The target is the DNA repair and recombination protein RadB from Halobacterium salinarum.

Target sequence: MREDDTHLPTGCGALDELLGGGVERGTVTQLYGPPAAGKTNVALTTAVTTAAAGGLAVYVDTEGLSLARFQQLLEARATDPEAASANVIVSDAHDFDEQAQAVRDTADFADRADLIVVDSVTGFYRLARGGDDTTGDALRQVADQITHLLSLARKHDLAVVVTNQVFTDVDNDSDRARPLGGHTLAHWTGTVLRLDRFRGGTRRATLEKHRAKPDGEHAQFQITDGGIDAASADDY

Starting minibinder sequence: MKIKEELKKLGFKRVYLIPPISKDNNYLFKVIVKSEDGDELKIVYVKVEKISDDKLSASLFLDGKEILKIDEIDKEDLFKF

In silico complex, binder last:
């Protein structure tokens, strides 16, 4: 029973401090950003860190994640990688229908899971529709998946991490990349973290929504062979 | 022939992978399954043996009994789920 542990560490102290202790149970945390900003590495390192601590992580993978990368992180972060690997359950999806089913089926583990990851909730719907979603139906289906995950998180006191891509909103003359699904998906996610590439090959995480912390705080991290680690605060 | 596809033919509609920590040699790993008519999750143990330089066989065990043997699997097809 996880009554005294309200947050799951990400495996990166700088990110945990930014998030108020880690990924919060009972809510959905959205990680969004452009390609190579570190979304998968943050999600994966959080899952492996949970598994290494003896918790159960369920990982819905739409991105074709390498099993070798899972193995690399388990070897780097767990005292007993074989025991930790038994705490990671992977459900892969190769199209949007499989994604929807895999998300529904995470309920199989919800009574035992500490963490559910969906990497990515938006990976397929653009491809399945031949481009941007102008009909709203794919977006509605993603929102349904997120509300299902939120229901599981609240009912079973587990954490959920979803990853999301960005788009540039040319209709509003904004030059800032925005999360796909905008306000609709943000409505159902209690924590929103934007990831960007940053100076010297590091990454920056910016807190855009949190139940207990102001928006705009940020932290730096780097991607390593062991997942993610704090980056130096030295700009030069 | 993929392990996931063969398990679905046996009536397991949900198949989950537990990532192996084994090397490139012979493998013993686990797959979690759920049948269409049950709510119970079960563990299928997969024992992989080398037949030749590029061909493997997989024996799948549920509840201590062999439920399936797949001969002549290409090495690269073993982990496609």
């Amino acid at each position: 029973m996880r009554e005294d542990d309200t947050h799951l560490p990400t495996g990166c102290g700088a990110l945990d401090e930014l998030l108020g202790g880690g990924v919060e149970r009972g809510t959905v945390t959205q990680l969004y950003g452009p390609p190579a900003a570190g979304k998968t590495n943050v999600a994966l390192t959080t899952a492996v860190t949970t598994a290494a601590a003896g918790g159960l992580a369920v990982y819905v993978d739409t991105e074709g994640l390498s099993l070798a990368r899972f193995q690399q992180l388990l070897e780097a972060r767990a005292t007993d990688p074989e025991a930790a690997s038994a705490n990671v359950i992977v459900s892969d999806a190769h199209d949007f229908d499989e994604q929807a089913q895999a998300v529904r089926d995470t309920a199989d583990f919800a009574d035992r899971a500490d963490l559910i990851v969906v990497d990515s909730v938006t990976g397929f719907y653009r491809l399945a529709r031949g481009g941007d979603d102008t009909t709203g139906d794919a977006l509605r289906q993603v929102a349904d998946q997120i509300t299902h995950l939120l229901s599981l998180a609240r009912k079973h006191d587990l954490a959920v991490v979803v990853t999301n891509q960005v788009f540039t909103d040319v209709d509003n003359d904004s030059d800032r990349a925005r999360p796909l699904g905008g306000h609709t998906l943000a409505h159902w996610t209690g924590t929103v973290l934007r990831l960007d590439r940053f100076r010297g090959g590091t990454r920056r995480a910016t807190l855009e929504k949190h139940r207990a912390k102001p928006d705009g705080e940020h932290a730096q991290f780097q991607i390593t062979d062991g997942g993610i680690d704090a980056a130096s605060a030295d700009d030069y | 022939m993929k392990i996931k596809e063969e398990l679905k033919k046996l009536g397991f509609k949900r198949v989950y992978l537990i990532p192996p920590i084994s090397k490139d040699n012979n493998y013993l790993f686990k797959v979690i399954v759920k049948s269409e008519d049950g709510d119970e999750l079960k563990i299928v143990y997969v024992k992989v043996e080398k037949i030749s330089d590029d061909k493997l066989s997989a024996s799948l065990f549920l509840d201590g009994k062999e439920i399936l043997k797949i001969d002549e699997i290409d090495k690269e097809d073993l982990f496609k789920f």

All complexes here are computed models, and the binding outcomes drawn from them are predictions, not measurements.

Are Tyr16Val, Ile18Leu, Ser22Thr and Phe79Ile, made together in the starting binder, good or bad for binding? Very bad, the prediction says. Originally, binder Tyr16 rests against target Ile89, Ser91 and Phe109 and hydrogen-bonds to Asp108, while binder Phe79 meets target Leu67. The mutant cannot be placed reliably on RadB. Losing two aromatic rings is a plausible cause, but no single replacement can be blamed.

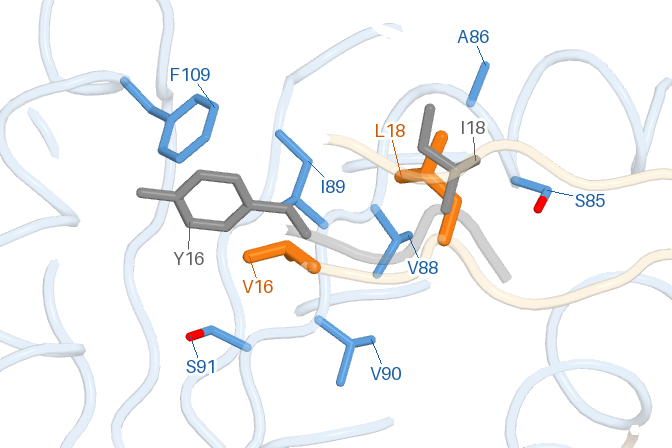
Binder replacements Tyr16Val and Ile18Leu near target Val88, Ile89 and Phe109, with old side chains gray, new ones orange and target residues blue. Dashes in these pictures mark polar contacts in a single prediction; the text follows the consensus of the predictions, so the two can differ.

After Pro19Trp, does the binder hold the target more or less avidly? Less avidly than the starting design, the model suggests. Binder Pro19 sits in a nonpolar patch formed by target Leu67, Phe70, Val88 and Val90. Tryptophan reaches target Leu65 but leaves Val88, the binder shifts, and its Arg14 loses a salt bridge to target Asp108. The large ring probably cannot fit without displacing its surroundings.

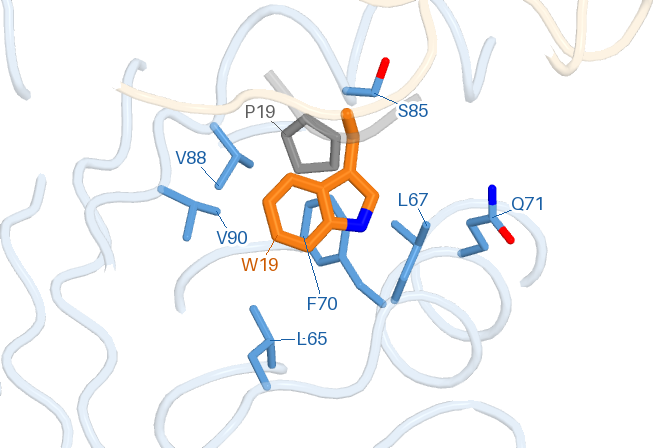
Binder Pro19Trp among target Leu65, Leu67, Phe70, Val88 and Val90.

Is there any binding penalty from Leu17Val? None is predicted, and no bonus either, so the starting design stays. Both residues touch target Leu67 and form a backbone hydrogen bond with the backbone of target Val90. That bond needs no particular side chain, which may explain why valine is tolerated in this strand.

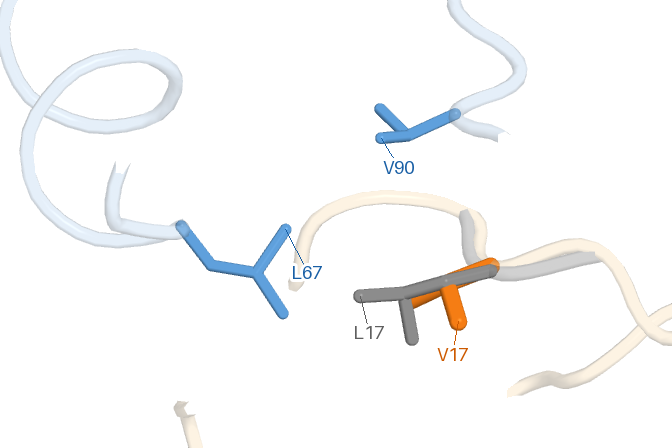
Binder Leu17Val beside target Leu67 and Val90.

Is it worth combining Arg14Asn with Pro19Tyr? Probably not; binding is predicted to fall below that of the starting design. Binder Arg14 forms salt bridges with target Asp105 and Asp108, where neutral asparagine makes hydrogen bonds instead. Tyrosine at binder position 19 loses target Val88, as tryptophan does. The missing charge, the added bulk or both could be responsible.

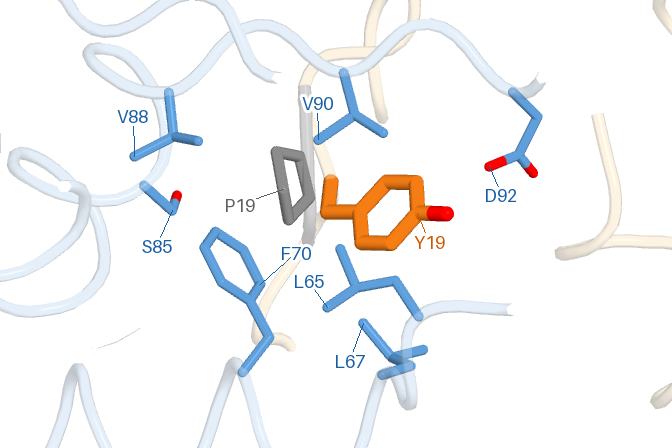
Binder Pro19Tyr with target Leu67, Phe70, Ser85, Val88 and Val90.

Does the mutant with Lys4Gln and Ser22Thr gain or lose affinity compared with the starting design? It gains predicted affinity and becomes the best design so far. In the binder's first helix, Gln4 hydrogen-bonds to target Asp92 in place of lysine's salt bridge. Binder Thr22, in a loop, hydrogen-bonds to target Gln71, which serine only grazes. Binder Phe79 also gains a backbone bond to target Leu67 and contact with Ala68. These additions may outweigh the lost bridge, though neither replacement is tested alone.

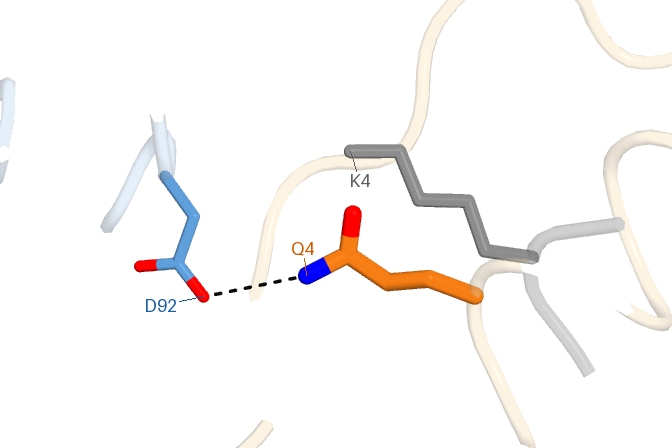
Binder Lys4Gln next to target Asp92.

With those two carried forward, are Phe79Ile and Phe81His good or bad for binding? Bad, according to the model. In the binder's tail, Ile79 keeps none of phenylalanine's contacts with target Leu67 and Ala68. Binder position 81 also leaves target Leu67, and its histidine hydrogen-bonds to target His94. The tail seems to give up a nonpolar foothold for polar contacts that do not repay the loss.

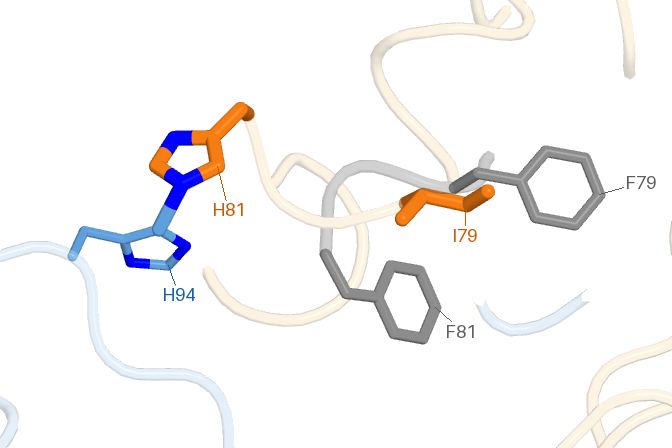
Binder Phe81His and Phe79Ile with target His94, the old binder overlaid on the new pose.

After Pro20Phe and Phe79Gln, is binding more or less avid? Less avid, by prediction, than in the best design so far. Binder position 20 still touches target Leu67, but binder Gln79 only skims Leu67 and its neighbors and loses the backbone bond. A polar amide probably suits this nonpolar spot poorly, and removing a proline may also loosen the binder's loop.

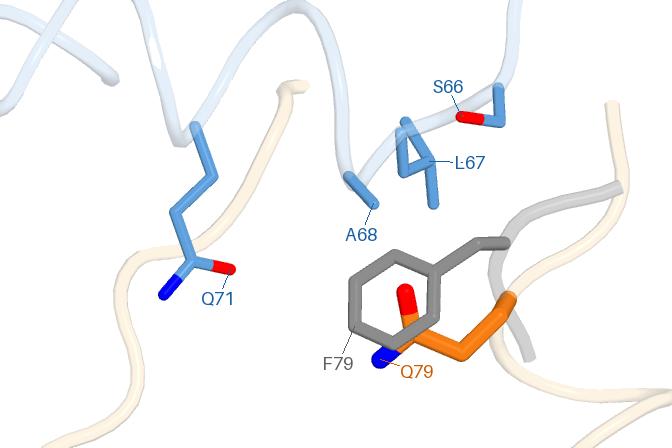
Binder Phe79Gln near target Ser66, Leu67 and Ala68.

Do Pro20Leu and Phe79Ile bring any binding penalty? Yes, a large predicted one. In the best design so far, binder Pro20 and Phe79 both lean on target Leu67, whereas the mutant has no dependable bound arrangement. Both new residues are nonpolar, so shape or backbone stiffness may matter here in addition to greasiness.

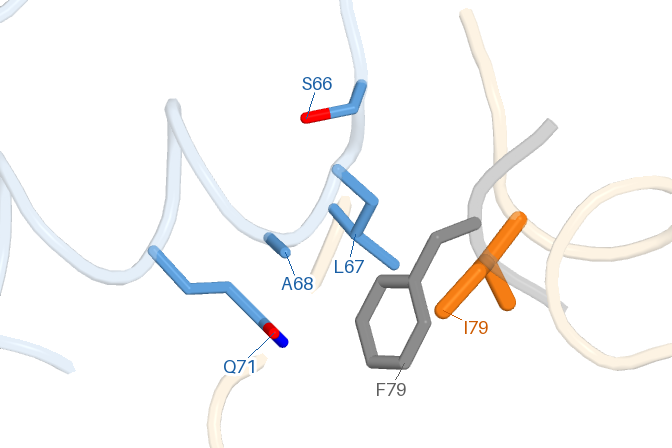
Binder Phe79Ile with target Leu67, Ala68 and Gln71.

Would Lys23Glu be worth making? Probably not; binding is predicted to slip slightly. Lys23, in the binder's second helix, forms a salt bridge with target Glu82. Glutamate has the same charge as that partner and finds no lasting contact. The small cost would fit an ion pair that contributes only modestly.

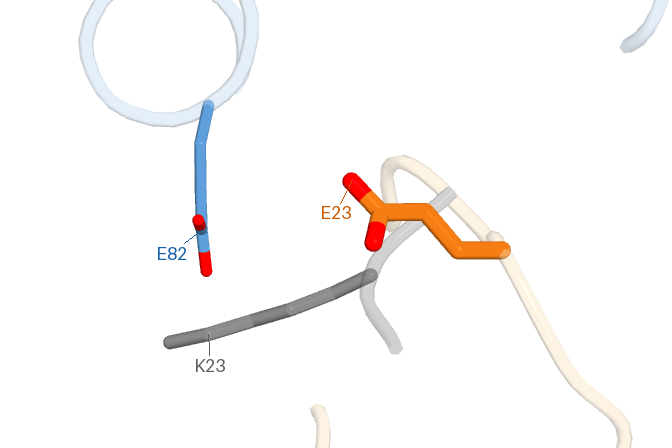
Binder Lys23Glu with target Glu82.

Does a mutant carrying Tyr16Val, Pro19Met, Leu41Asn and Phe79Ser gain or lose affinity against the best design so far? It loses a great deal of predicted affinity, and no trustworthy complex emerges. Beforehand, binder Tyr16 and Leu41 meet target Phe109, binder Pro19 occupies the patch around target Phe70, and binder Phe79 covers target Leu67. Disturbing all these nonpolar contacts at once probably leaves too little to position the binder.

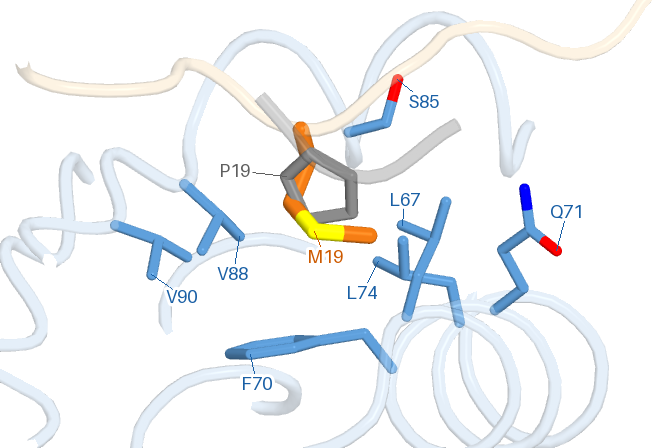
Binder Pro19Met with target Phe70, Leu74, Val88 and Val90.

Taken together, are Gln4Tyr, Pro20Asn, Lys23Arg and Lys34Glu good or bad for binding? Bad, in the prediction. The binder sits differently: its Tyr4 meets target Glu82, while its Arg23 pairs with target Glu98. Reversing the charge of binder Lys34 removes a salt bridge to target Asp108. That could encourage the rearrangement, but the individual effects cannot be separated.

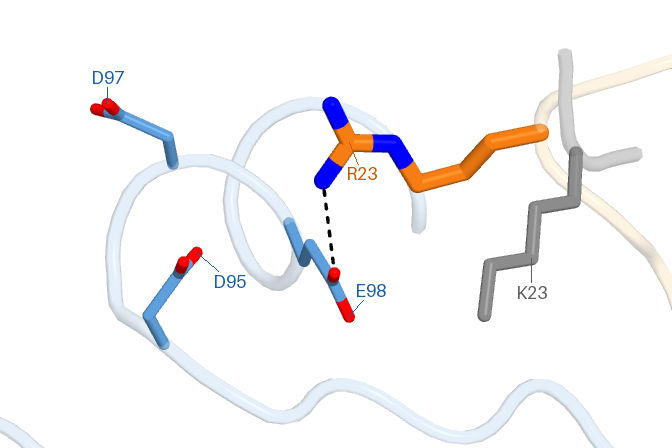
Binder Lys23Arg with target Asp95, Asp97 and Glu98, the old binder overlaid on the new pose.

After Ile21Ala, does the binder grip more or less avidly? Far more avidly, the model indicates, and this mutant becomes the best design so far. Alanine keeps isoleucine's contacts with target Pro81 and Glu82. Around it, the binder's backbone gains hydrogen bonds, from Pro19 to target Ser85 and from Pro20 and Thr22 to target Gln71, although Thr22's side-chain bond and some nonpolar contacts are lost. The smaller residue probably lets the loop settle more snugly against RadB.

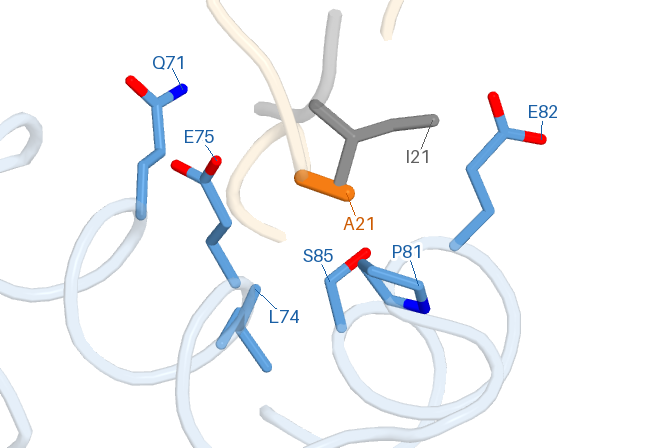
Binder Ile21Ala among target Gln71, Pro81, Glu82 and Ser85.

Is there a binding penalty for adding Lys2Arg, Lys23Glu, Leu60Phe and Asp74Pro? None; a bonus is predicted, and all four join the best design so far. Binder Arg2 lies against target His94 and forms a salt bridge with Glu98, whereas lysine has no stable partner. Binder positions 60 and 74 make no sustained contact before or after. Binder Lys23 has already lost its bridge to target Glu82, so reversing its charge may now cost little. Arg2 offers the most visible explanation, but it is not tested alone.

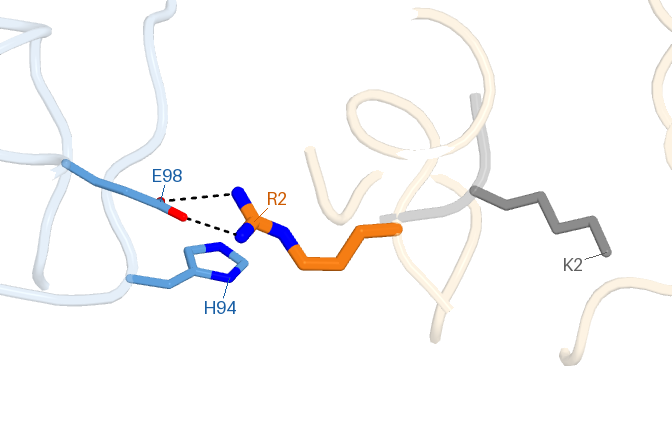
Binder Lys2Arg beside target His94 and Glu98.

Is the set Arg2Trp, Arg14His, Tyr16Leu and Phe81His worth adopting? Probably not; binding is expected to drop steeply. The two binder arginines take their salt bridges to target Glu98 and Asp105 with them. Binder Leu16 retains tyrosine's packing partners but cannot hydrogen-bond to target Asp108, and binder position 81 moves from target Asp92 toward Asp61 and Leu65. Weaker pairing with the target's acidic residues is a likely contributor.

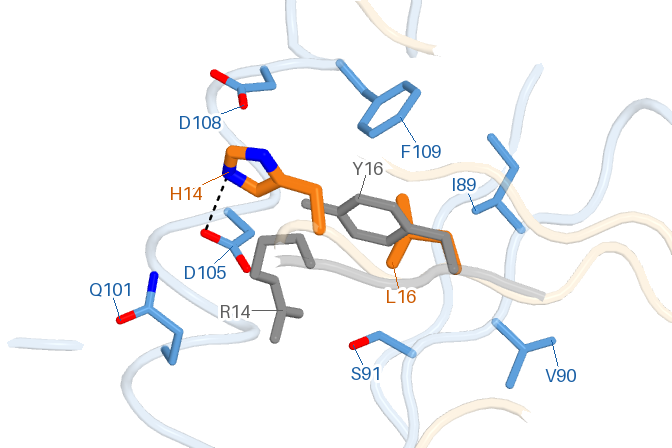
Binder Tyr16Leu and Arg14His with target Ile89, Asp105, Asp108 and Phe109.

Compared with the best design so far, is affinity gained or lost with Arg2Tyr, Pro19Trp, Asn25Arg and Asn26Thr? Much of the computed affinity is lost. The replacements remove binder Arg2, which pairs with target Glu98, and binder Asn26, which hydrogen-bonds to target Gln71. They also repeat Pro19Trp, unfavorable alone in the starting design. The mutant's placement is too uncertain for its contacts to explain more.

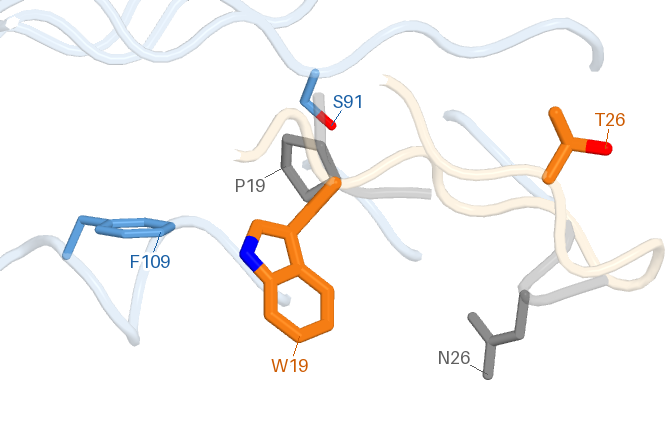
Binder Pro19Trp and Asn26Thr with target Ser91 and Phe109, the old binder overlaid on the new pose.

Is pairing Arg14Lys with Tyr16Phe good or bad for binding? Bad, as modeled. Binder Lys14 forms salt bridges with target Asp105 and Asp108 but lacks arginine's hydrogen bond to target Ser91. Binder Phe16 stays against target Ile89 and Phe109 but has no hydroxyl to offer Asp108. Since charge and aromatic character both survive, the specific hydrogen bonds may matter too.

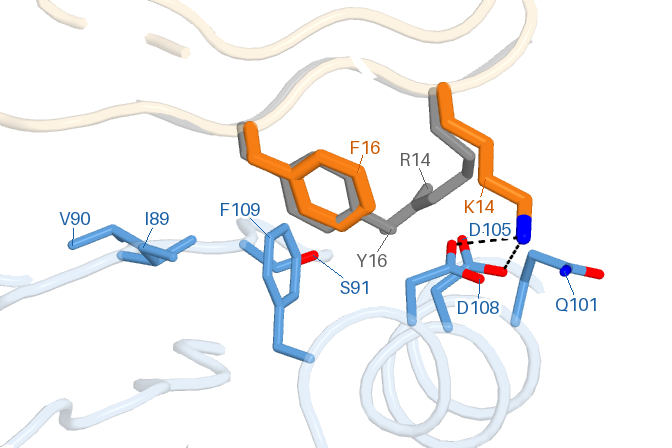
Binder Tyr16Phe and Arg14Lys with target Ser91, Asp105, Asp108 and Phe109.

After Met1Gly and Thr22Lys, does the binder attach more or less avidly? Much less avidly, the prediction suggests. The backbone bond from binder position 22 to target Gln71 disappears, and lysine merely brushes the surface. Binder Gly1 gains a backbone bond to target Asp92, but neighboring Arg2 lets go of target His94 and Glu98. The damage could come from the loop, the start of the chain or both.

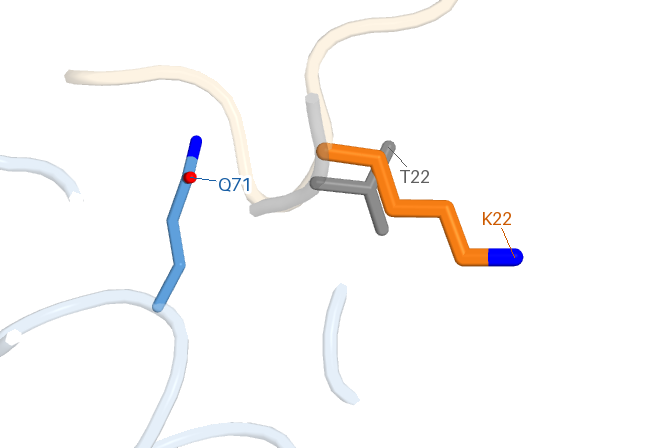
Binder Thr22Lys near target Gln71.

Does binding pay a penalty for Arg2Gln, Arg14Gln, Leu17Trp and Asn26Trp? Yes, a heavy one is predicted. The glutamines give up the salt bridges to target Glu98 and Asp105, and binder Trp26 loses the bond to target Gln71. Binder Trp17 keeps its backbone bond to target Val90 and adds contacts with Leu65 and Asp92, apparently too little to compensate.

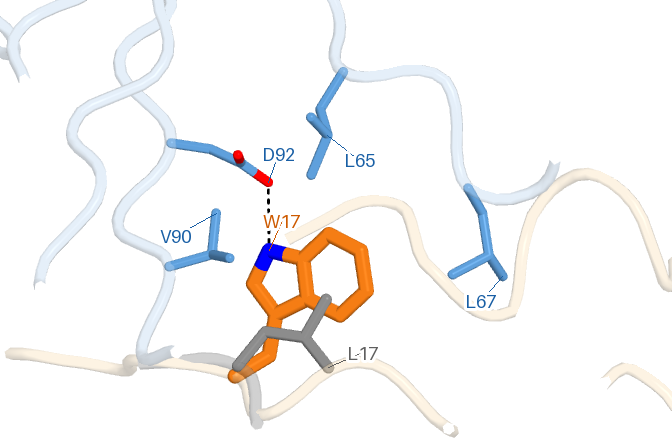
Binder Leu17Trp among target Leu65, Leu67, Val90 and Asp92.

Are Pro19Leu and Ile32Ala worth making together? Probably not; predicted binding falls sharply, and the model finds no convincing way to seat the mutant. Binder Ile32, in the second strand, normally joins Tyr16 against target Ile89 and Phe109. Alanine may be too short to do so, while leucine lacks the compact ring that binder Pro19 presents to target Phe70, Val88 and Val90.

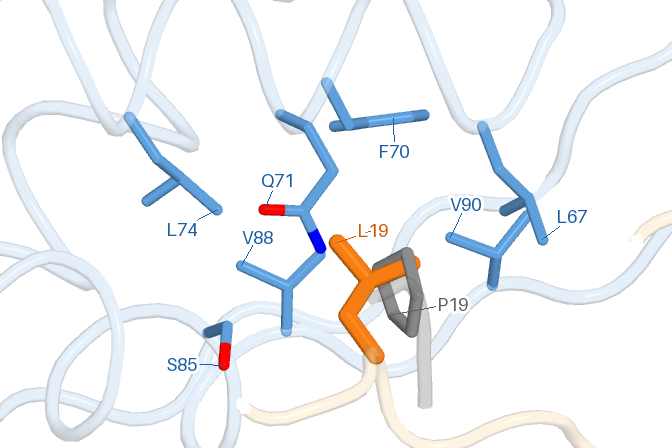
Binder Pro19Leu with target Phe70, Ser85, Val88 and Val90.

The best design overall carries Lys2Arg, Lys4Gln, Ile21Ala, Ser22Thr, Lys23Glu, Leu60Phe and Asp74Pro. It is predicted to bind far better than the starting design, with a confidently modeled interface.

Final sequence: MRIQEELKKLGFKRVYLIPPATEDNNYLFKVIVKSEDGDELKIVYVKVEKISDDKLSASFFLDGKEILKIDEIPKEDLFKF

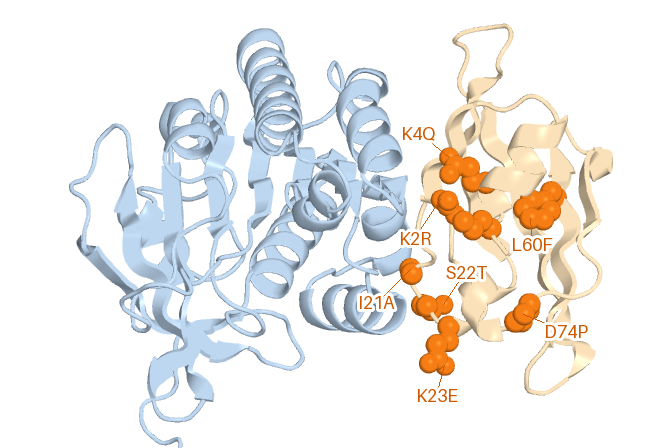
The whole final complex, with the target pale blue, the binder pale orange and side chains that differ from the start as orange spheres.

The predictions favor a binder whose first strand bonds to the backbone of target Val90 through position 17, where leucine and valine serve about equally. Nearby, they favor binder Tyr16, Ile32 and Leu41 over the patch formed by target Ile89 and Phe109, with the tyrosine hydroxyl reaching target Asp108. Target Glu98, Asp105 and Asp108 are best met by positive partners, here binder Arg2, Arg14 and Lys34, and target Leu67 by binder Pro20 and Phe79. Most of these preferences are inferred from mutants with several replacements.

The clearest single gain in predicted binding comes from a small residue, alanine, at binder position 21, in a loop whose backbone bonds to target Gln71 and Ser85. In the same loop, compact binder Pro19 is favored against target Phe70, Val88 and Val90. The predictions argue against enlarging binder position 19, removing the rings at 16 and 79, or giving up the positive charges at 2, 14 and 34.